Client: How does a small binder cover an oily patch with charged residues along its rim? That is the problem posed by this site on a bacterial response regulatory domain-containing protein.

Target: MTFKNMLKKILIADDDPGIVDAVEMMLNFYGYDVSSTYDGRDALKLSGEELPDLFLLDIWMSGVDGRDICRQLKGNEHTRNIPVLMISASNDIDASARHAGADDFMTKPFDMQQLIDKIENLLDAQQSPAVSLA

Starting minibinder: RRALPDRLPPRTRREAEEVLRVVFRVMQDYSEEYRRIGGRDPEFADRHREERRRMIERYERILAQ

Here is the predicted structure of the unmutated complex.
């Protein structure tokens, strides 16, 4: 019997090991292939098969602004179409996250279902629209 | 080695999900408190590291049952 492994890949960038551990455990449980970094600049170094299907970025990571990372991802032709979900401990940054190009945002603390719903919505929106034939 | 949800018995899956929900809430509560203190209390950090480890071990035991 042959099983096809088509796990969606998610990269989490957050300098808080408790958040990273919790998110990794939860996303692995729901069937995602998860990688993590405590330094958002590592997201900019990925290429080819290393690229995730979604970036989950904290805004502030030990002197690294996740909005700058998001802006660079959206400016690169190889990553610009990968959805970026930004996370912040502050409620007042949603406009700046959208200005940096984020596809959605979420504030800490968030519950498990809230995170899953946003990820599913962003990954479903990544599906190609129906091709229009003339 | 990944533990996919549809590879677990349904009862075990529900138990693991319930523990995950608790772990997820508790880990964020510790992280929020840690940020307020600024990471300057090493006893706080050590205590929460141990509690985090114990909760992760509980979750892993459920998956291995």
């Amino acid at each position: 019997m042959t099983f096809k492994n088509m796990l969606k890949k998610i990269l989490i960038a957050d300098d808080d090991p408790g958040i990273v551990d919790a998110v990794e455990m939860m996303l692995n449980f729901y069937g995602y292939d998860v990688s993590s970094t405590y330094d958002g600049r590592d997201a900019l170094k990925l290429s080819g098969e290393e690229l995730p299907d979604l970036f989950l970025l904290d805004i502030w990571m030990s002197g690294v602004d996740g909005r700058d990372i998001c802006r660079q991802l959206k400016g690169n032709e190889h990553t610009r179409n990968i959805p970026v979900l930004m996370i912040s401990a502050s409620n007042d940054i949603d406009a700046s996250a959208r200005h940096a190009g984020a596809d959605d945002f979420m504030t800490k603390p968030f519950d498990m279902q809230q995170l899953i719903d946003k990820i599913e919505n962003l990954l479903d929106a990544q599906q190609s629209p129906a091709v229009s034939l003339a | 080695r990944r533990a996919l949800p549809d590879r677990l018995p349904p009862r075990t899956r529900r138990e693991a999900e319930e523990v995950l929900r608790v772990v997820f809430r508790v880990m964020q509560d510790y992280s929020e408190e840690y940020r307020r203190i600024g990471g300057r209390d090493p006893e706080f950090a050590d205590r929460h590291r141990e509690e985090r480890r114990r909760m992760i071990e509980r979750y892993e035991r459920i998956l291995a049952q």

Consultant: It has to bury nonpolar surface without stranding polar groups. At the start, the binder's L20, F24 and Y59 cover a patch that includes the target's M25, M26, F29 and M112, while its S31 and R52 meet the target's acidic D16 and D21. Every structure and outcome here is computed, and none is measured.

Client: What does M27→Q do?

Consultant: It is expected to enhance affinity, and this mutant becomes the running best. In the binder's first helix, methionine rests on the target's G18 and A22. Glutamine keeps both and adds I19. Its amide may suit the polar rim, though no new hydrogen bond appears.

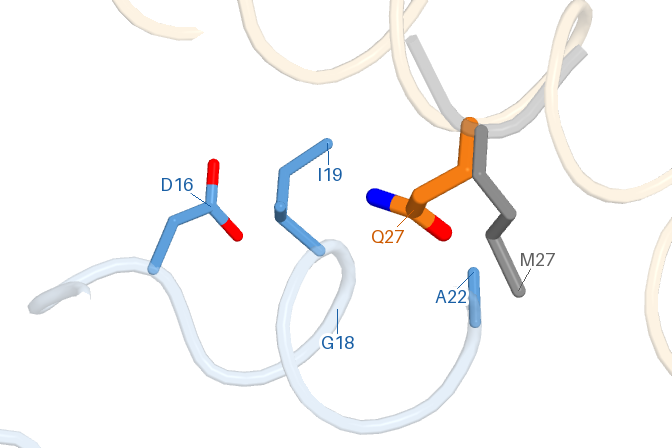
M27→Q, with the old side chain gray, the new one orange, and target D16, G18, I19 and A22 blue. Each close-up shows one of several predicted models, with close polar atoms joined by dashes; the text counts only contacts that most of the models share.

Client: And Y59→F, in the second helix?

Consultant: Predicted affinity is about the same, so tyrosine stays. Either ring lies against the target's M25 and F29, which suggests that the hydroxyl adds little.

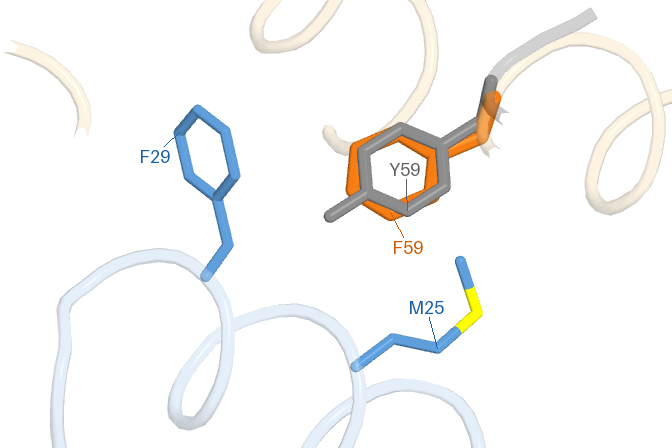
Y59→F beside target M25 and F29.

Client: What about A3→P + P5→A, in the opening loop?

Consultant: This mutant is expected to be a stronger binder, and both mutations are kept. Position 3, previously without a steady partner, now touches the target's Y30 and G31. A5 retains proline's contact with target F29 and adds Y30, and the binder's L4 and A5 both form backbone hydrogen bonds with F29. Alanine has the backbone NH that proline lacks, which may allow this pairing, but neither mutation is tested alone.

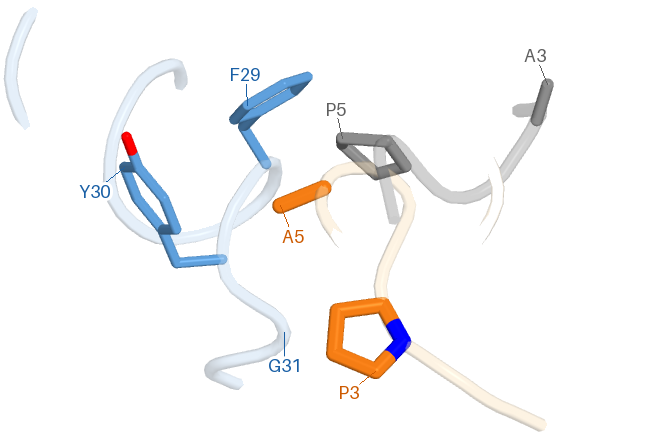
A3→P + P5→A near target F29, Y30 and G31, with the old binder laid onto the new pose.

Client: How does I56→R + Y59→F fare?

Consultant: It is predicted to be harmless but no help, so the running best stands. Arginine keeps isoleucine's contact with target M25 and adds a salt bridge to D21, while the ring at 59 keeps its partners.

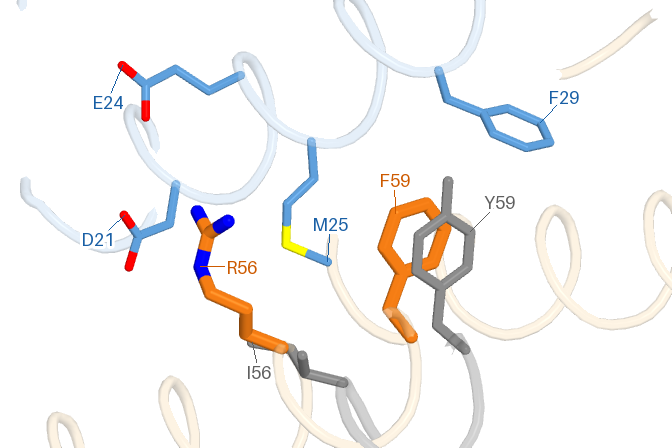
I56→R + Y59→F beside target D21, E24, M25 and F29.

Client: And I56→R by itself?

Consultant: Affinity is expected to hold steady, and isoleucine stays. The bridge to target D21 forms again. Perhaps its attraction only repays the cost of drawing two charges away from water.

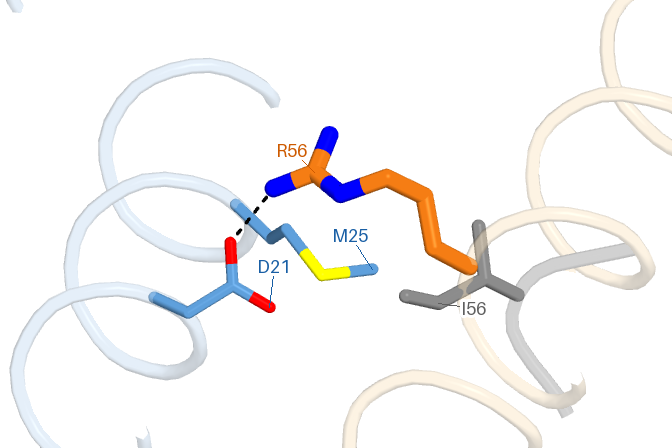
I56→R beside target D21 and M25.

Client: What about D41→S, between the helices?

Consultant: By the model, it is about as likely to bind, and it is not adopted. Neither aspartate nor serine makes a lasting contact with the target from this loop position.

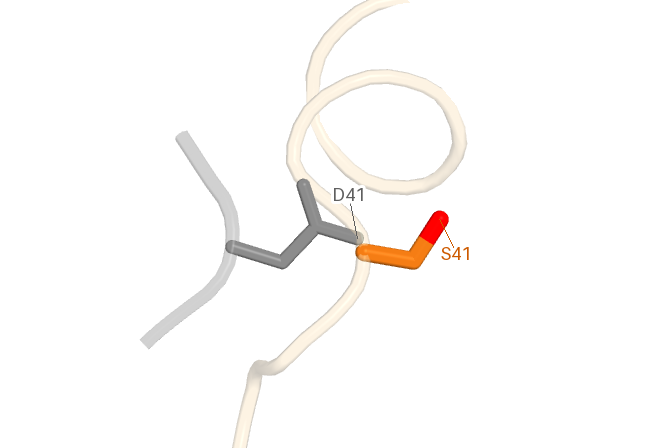
D41→S, with no target residue near enough to be drawn.

Client: What comes of P3→L + R35→D?

Consultant: It is expected to reduce affinity sharply and is dropped. In the running best, P3 sits on the target's Y30 and G31, and R35 lies near the target's like-charged K108. Aspartate might seem to relieve that repulsion, but the mutant cannot be placed reliably on the target, so contacts cannot tell us which mutation is responsible.

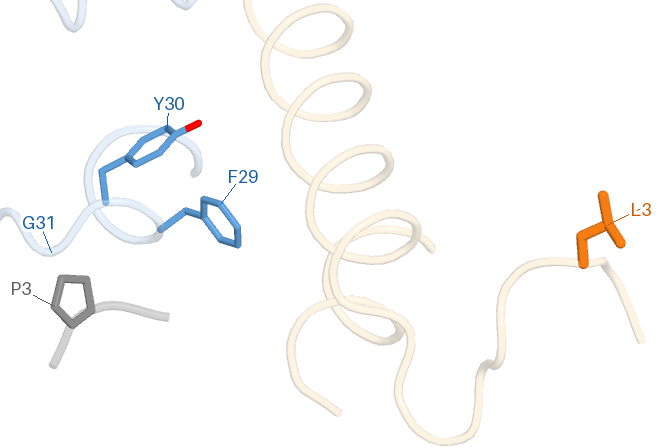
P3→L near target F29, Y30 and G31, with the mutant laid onto the earlier design's pose.

Client: And Q27→N?

Consultant: That is predicted to be harmful, so glutamine stays. Glutamine touches the target's G18 and I19. Asparagine, one carbon shorter, hydrogen-bonds to the G18 backbone but loses I19. The new bond apparently fails to make up for the shorter reach.

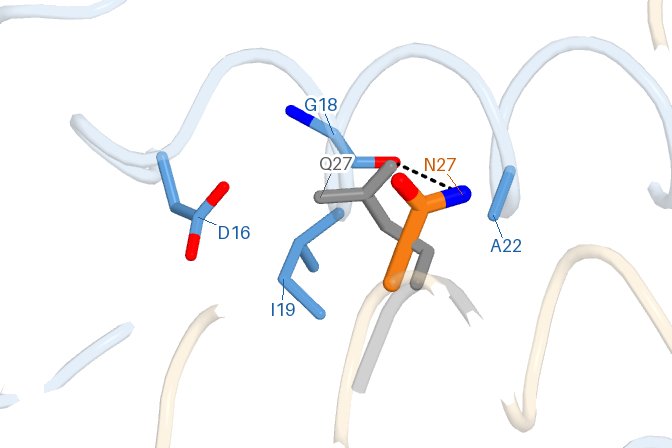
Q27→N beside target D16, G18, I19 and A22.

Client: What does V23→L + Q27→M do?

Consultant: It leaves predicted affinity about level and is not kept. The binder's valine only grazes target A22, whereas leucine settles on A22 and M25. Methionine adds target A22 to glutamine's contacts. Since glutamine is favored over methionine in the earlier comparison, a gain and a loss may be cancelling.

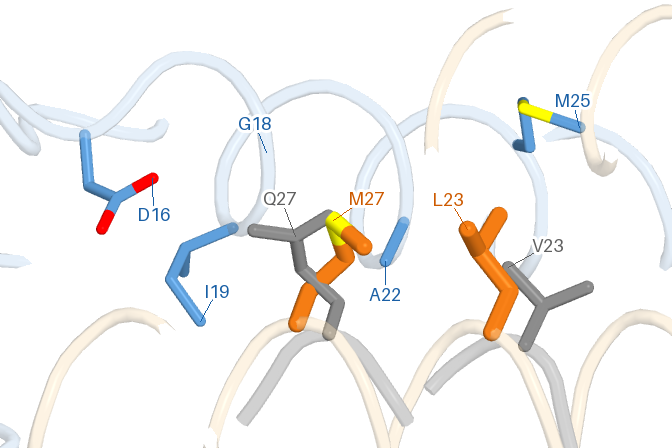
V23→L + Q27→M beside target G18, I19, A22 and M25.

Client: How about F24→L + Y59→F?

Consultant: The pair is expected to enhance affinity and joins the running best. In the first helix, leucine gives up phenylalanine's contact with the target's V23 but holds F110, D111 and M112, and the binder's Q28 gains packing against target F110. Position 59 keeps its partners. Because Y59→F alone is neutral earlier, F24→L is the likelier cause, perhaps because a smaller side chain lets the helix seat better.

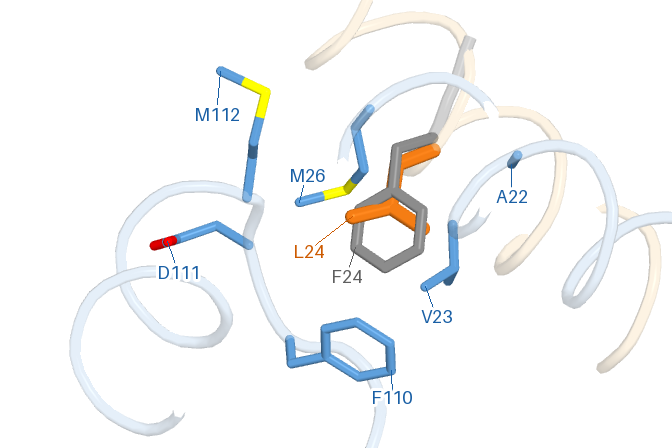
F24→L among target A22, V23, M26, F110, D111 and M112.

Client: And S31→A + F44→V + I56→R?

Consultant: This mutant is more likely to bind, by the model, and all three mutations carry forward. Serine's hydrogen bond to target D16 gives way to alanine's nonpolar contact with I19, and the binder's R40 now forms a salt bridge with D16. Position 44 has no steady target contact either way, and 56 still touches target M25. Giving D16 a charged partner may help, but the credit belongs to the set.

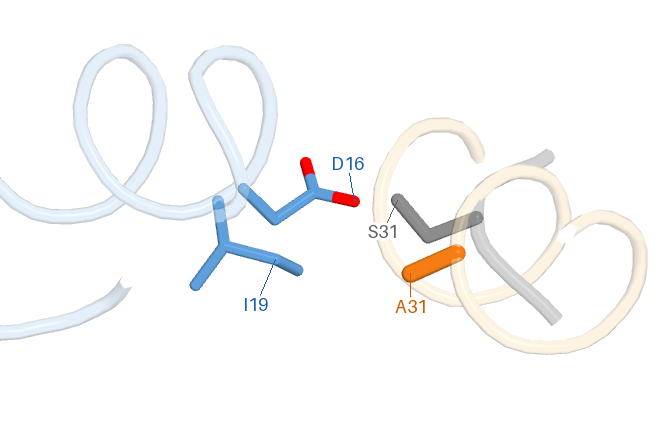
S31→A beside target D16 and I19.

Client: What about R1→S + P3→E + Q28→Y?

Consultant: It is expected to be a much weaker binder and is set aside. Tyrosine stays against the target's I19, P109 and F110 and adds K108, but loses glutamine's hydrogen bond to the F110 backbone. Glutamate leaves the target's Y30 and G31 for its F3, and serine loses arginine's faint touch on target F3 and L7. Disturbing both ends of the interface plausibly explains the large drop.

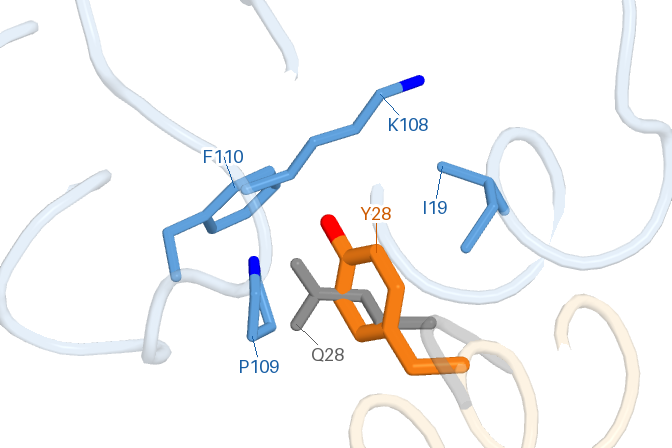
Q28→Y beside target I19, K108, P109 and F110.

Client: How does R13→L + R56→V turn out?

Consultant: It is expected to reduce affinity, so both arginines stay. In the first helix, leucine turns a glancing contact with target F29 into a fuller one, while valine touches target M25 as arginine does. Elsewhere, binder E17 loses target F29 and binder R52 loses target G18. These shifts do not clearly explain the result.

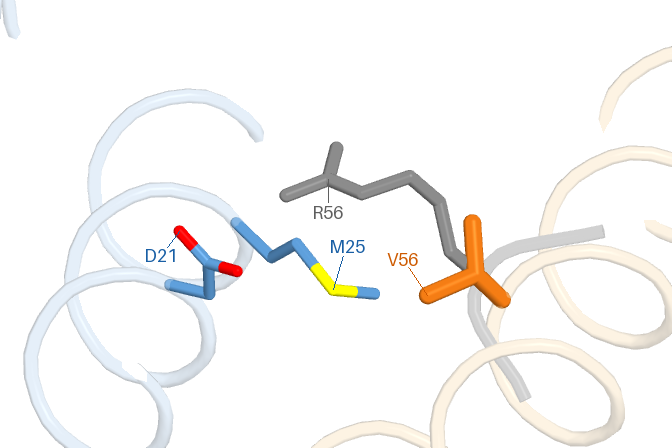
R56→V beside target D21 and M25.

Client: And V23→M + H48→S?

Consultant: Together they are predicted to be helpful, giving a new running best. Where valine touches only target A22, methionine stretches across D21, A22 and M25. Position 48, in the second helix, has no steady target contact before or after. The wider coverage is a possible reason, but an indirect effect of serine cannot be excluded.

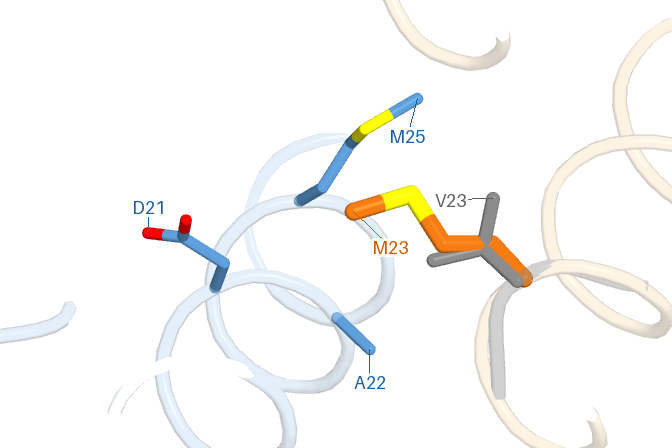
V23→M beside target D21, A22 and M25.

Client: What does M23→V + Q27→M do?

Consultant: Little change in affinity is expected, so the running best stays. Valine retreats to target A22 alone, while methionine at 27 adds A22 to glutamine's contact with G18. The contacts do not explain why undoing two accepted mutations costs nothing evident, but it suggests that neither M23 nor Q27 is essential in this binder.

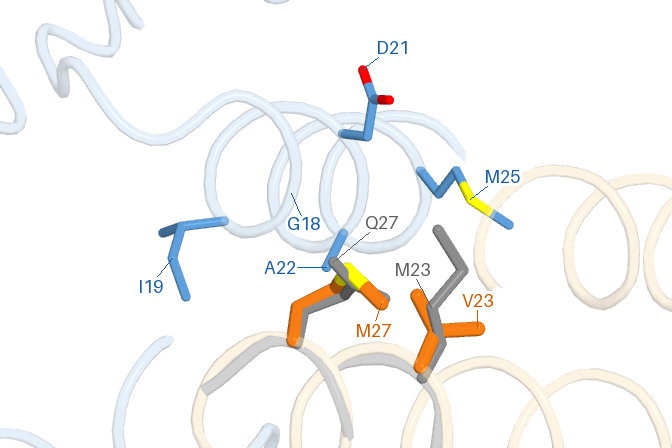
M23→V + Q27→M beside target G18, I19, D21, A22 and M25.

Client: What about L20→K + Q28→M + R56→V?

Consultant: By the model, this mutant is far less likely to bind, and it is discarded. No dependable arrangement of the complex emerges, so we can only reason from the old contacts. Lysine would bring a charge to leucine's seat on the target's M25, M26 and F29, and methionine cannot reproduce glutamine's hydrogen bond to target F110. R56 only brushes target D21 and M25, though valine there also appears in an earlier unfavorable mutant.

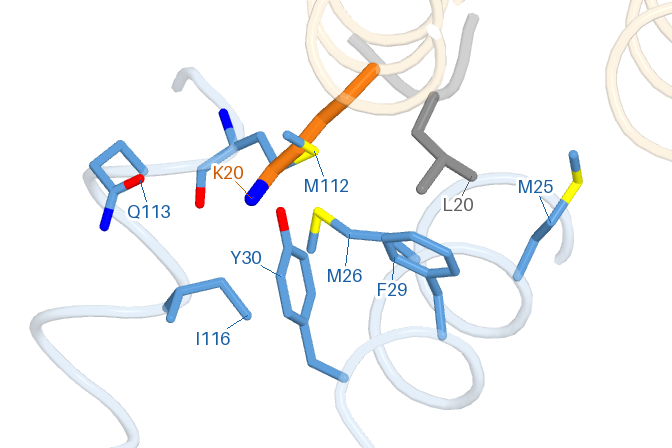
L20→K near target M25, M26, F29, Y30 and M112, with the mutant laid onto the earlier design's pose.

Client: And P3→Q + L63→W?

Consultant: The pair is predicted to be harmful and is not kept. Near the end of the second helix, tryptophan leans on target F29, which leucine hardly reaches. However, glutamine loses proline's contacts with target Y30 and G31, and the binder's L4 stops packing against F29. A looser opening loop may outweigh the added ring.

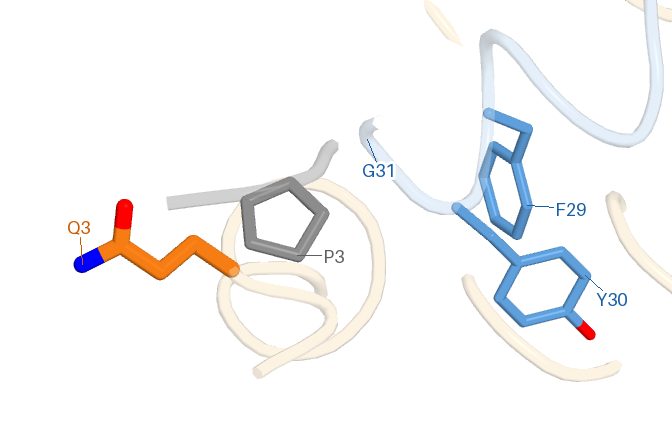
P3→Q near target F29, Y30 and G31.

Client: How does R1→L + M55→F fare?

Consultant: It is predicted to be harmless, with no gain, and is not adopted. Leucine rests on target L7, where arginine only skims N5 and L7. In the second helix, phenylalanine loses methionine's marginal contact with target M25. Both positions seem peripheral.

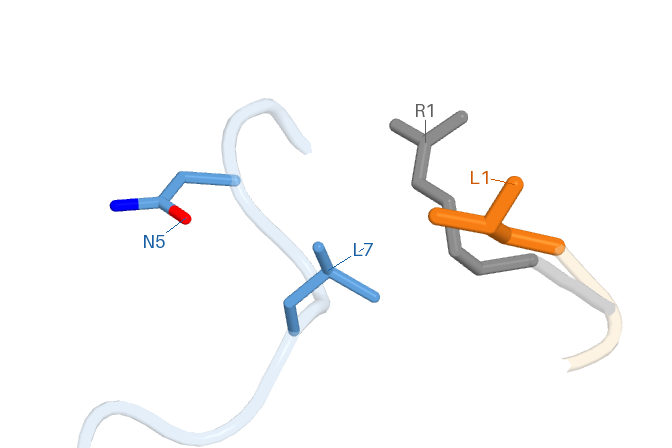
R1→L beside target N5 and L7.

Client: Which design is best overall?

Consultant: The one carrying A3→P + P5→A + V23→M + F24→L + M27→Q + S31→A + F44→V + H48→S + I56→R + Y59→F. It is expected to be a much stronger binder than the start, and its interface is predicted with confidence.

Its sequence: RRPLADRLPPRTRREAEEVLRVMLRVQQDYAEEYRRIGGRDPEVADRSREERRRMRERFERILAQ

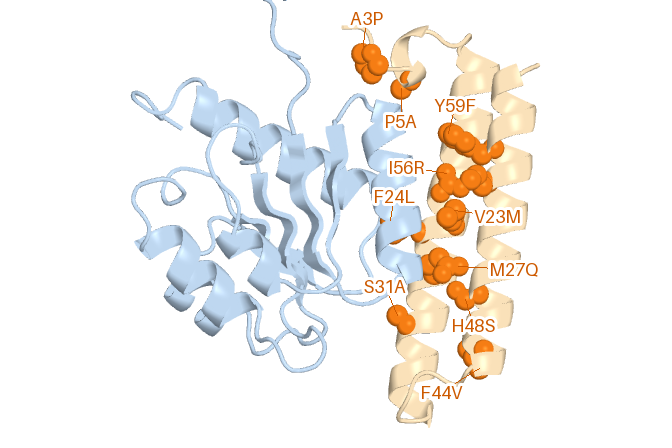
The whole final complex, with the target pale blue, the binder pale orange, and side chains that differ from the start as orange spheres.

Client: So what does this target want from a binder?

Consultant: The predictions favor a nonpolar center, with the binder's L20 and an aromatic ring at 59 over the target's M25 and F29, and leucine at 24 against the target's F110 and M112. At one end, they favor proline at 3 and alanine at 5, in a loop whose backbone pairs with that of target F29, while binder E17 hydrogen-bonds to target Y30. At the other, they favor glutamine at 28, bonded to the backbone of target F110, with arginines at 40 and 52 meeting the target's D16 and D21. Binder position 23 accepts several nonpolar side chains, and 27 does better with glutamine than with the shorter asparagine.

They argue against replacing the binder's P3 or Q28, placing a charge at 20, or using valine at 56, although each of those warnings comes from combined mutations. An extra salt bridge, hydrogen bond or bulky ring does not by itself ensure higher predicted affinity.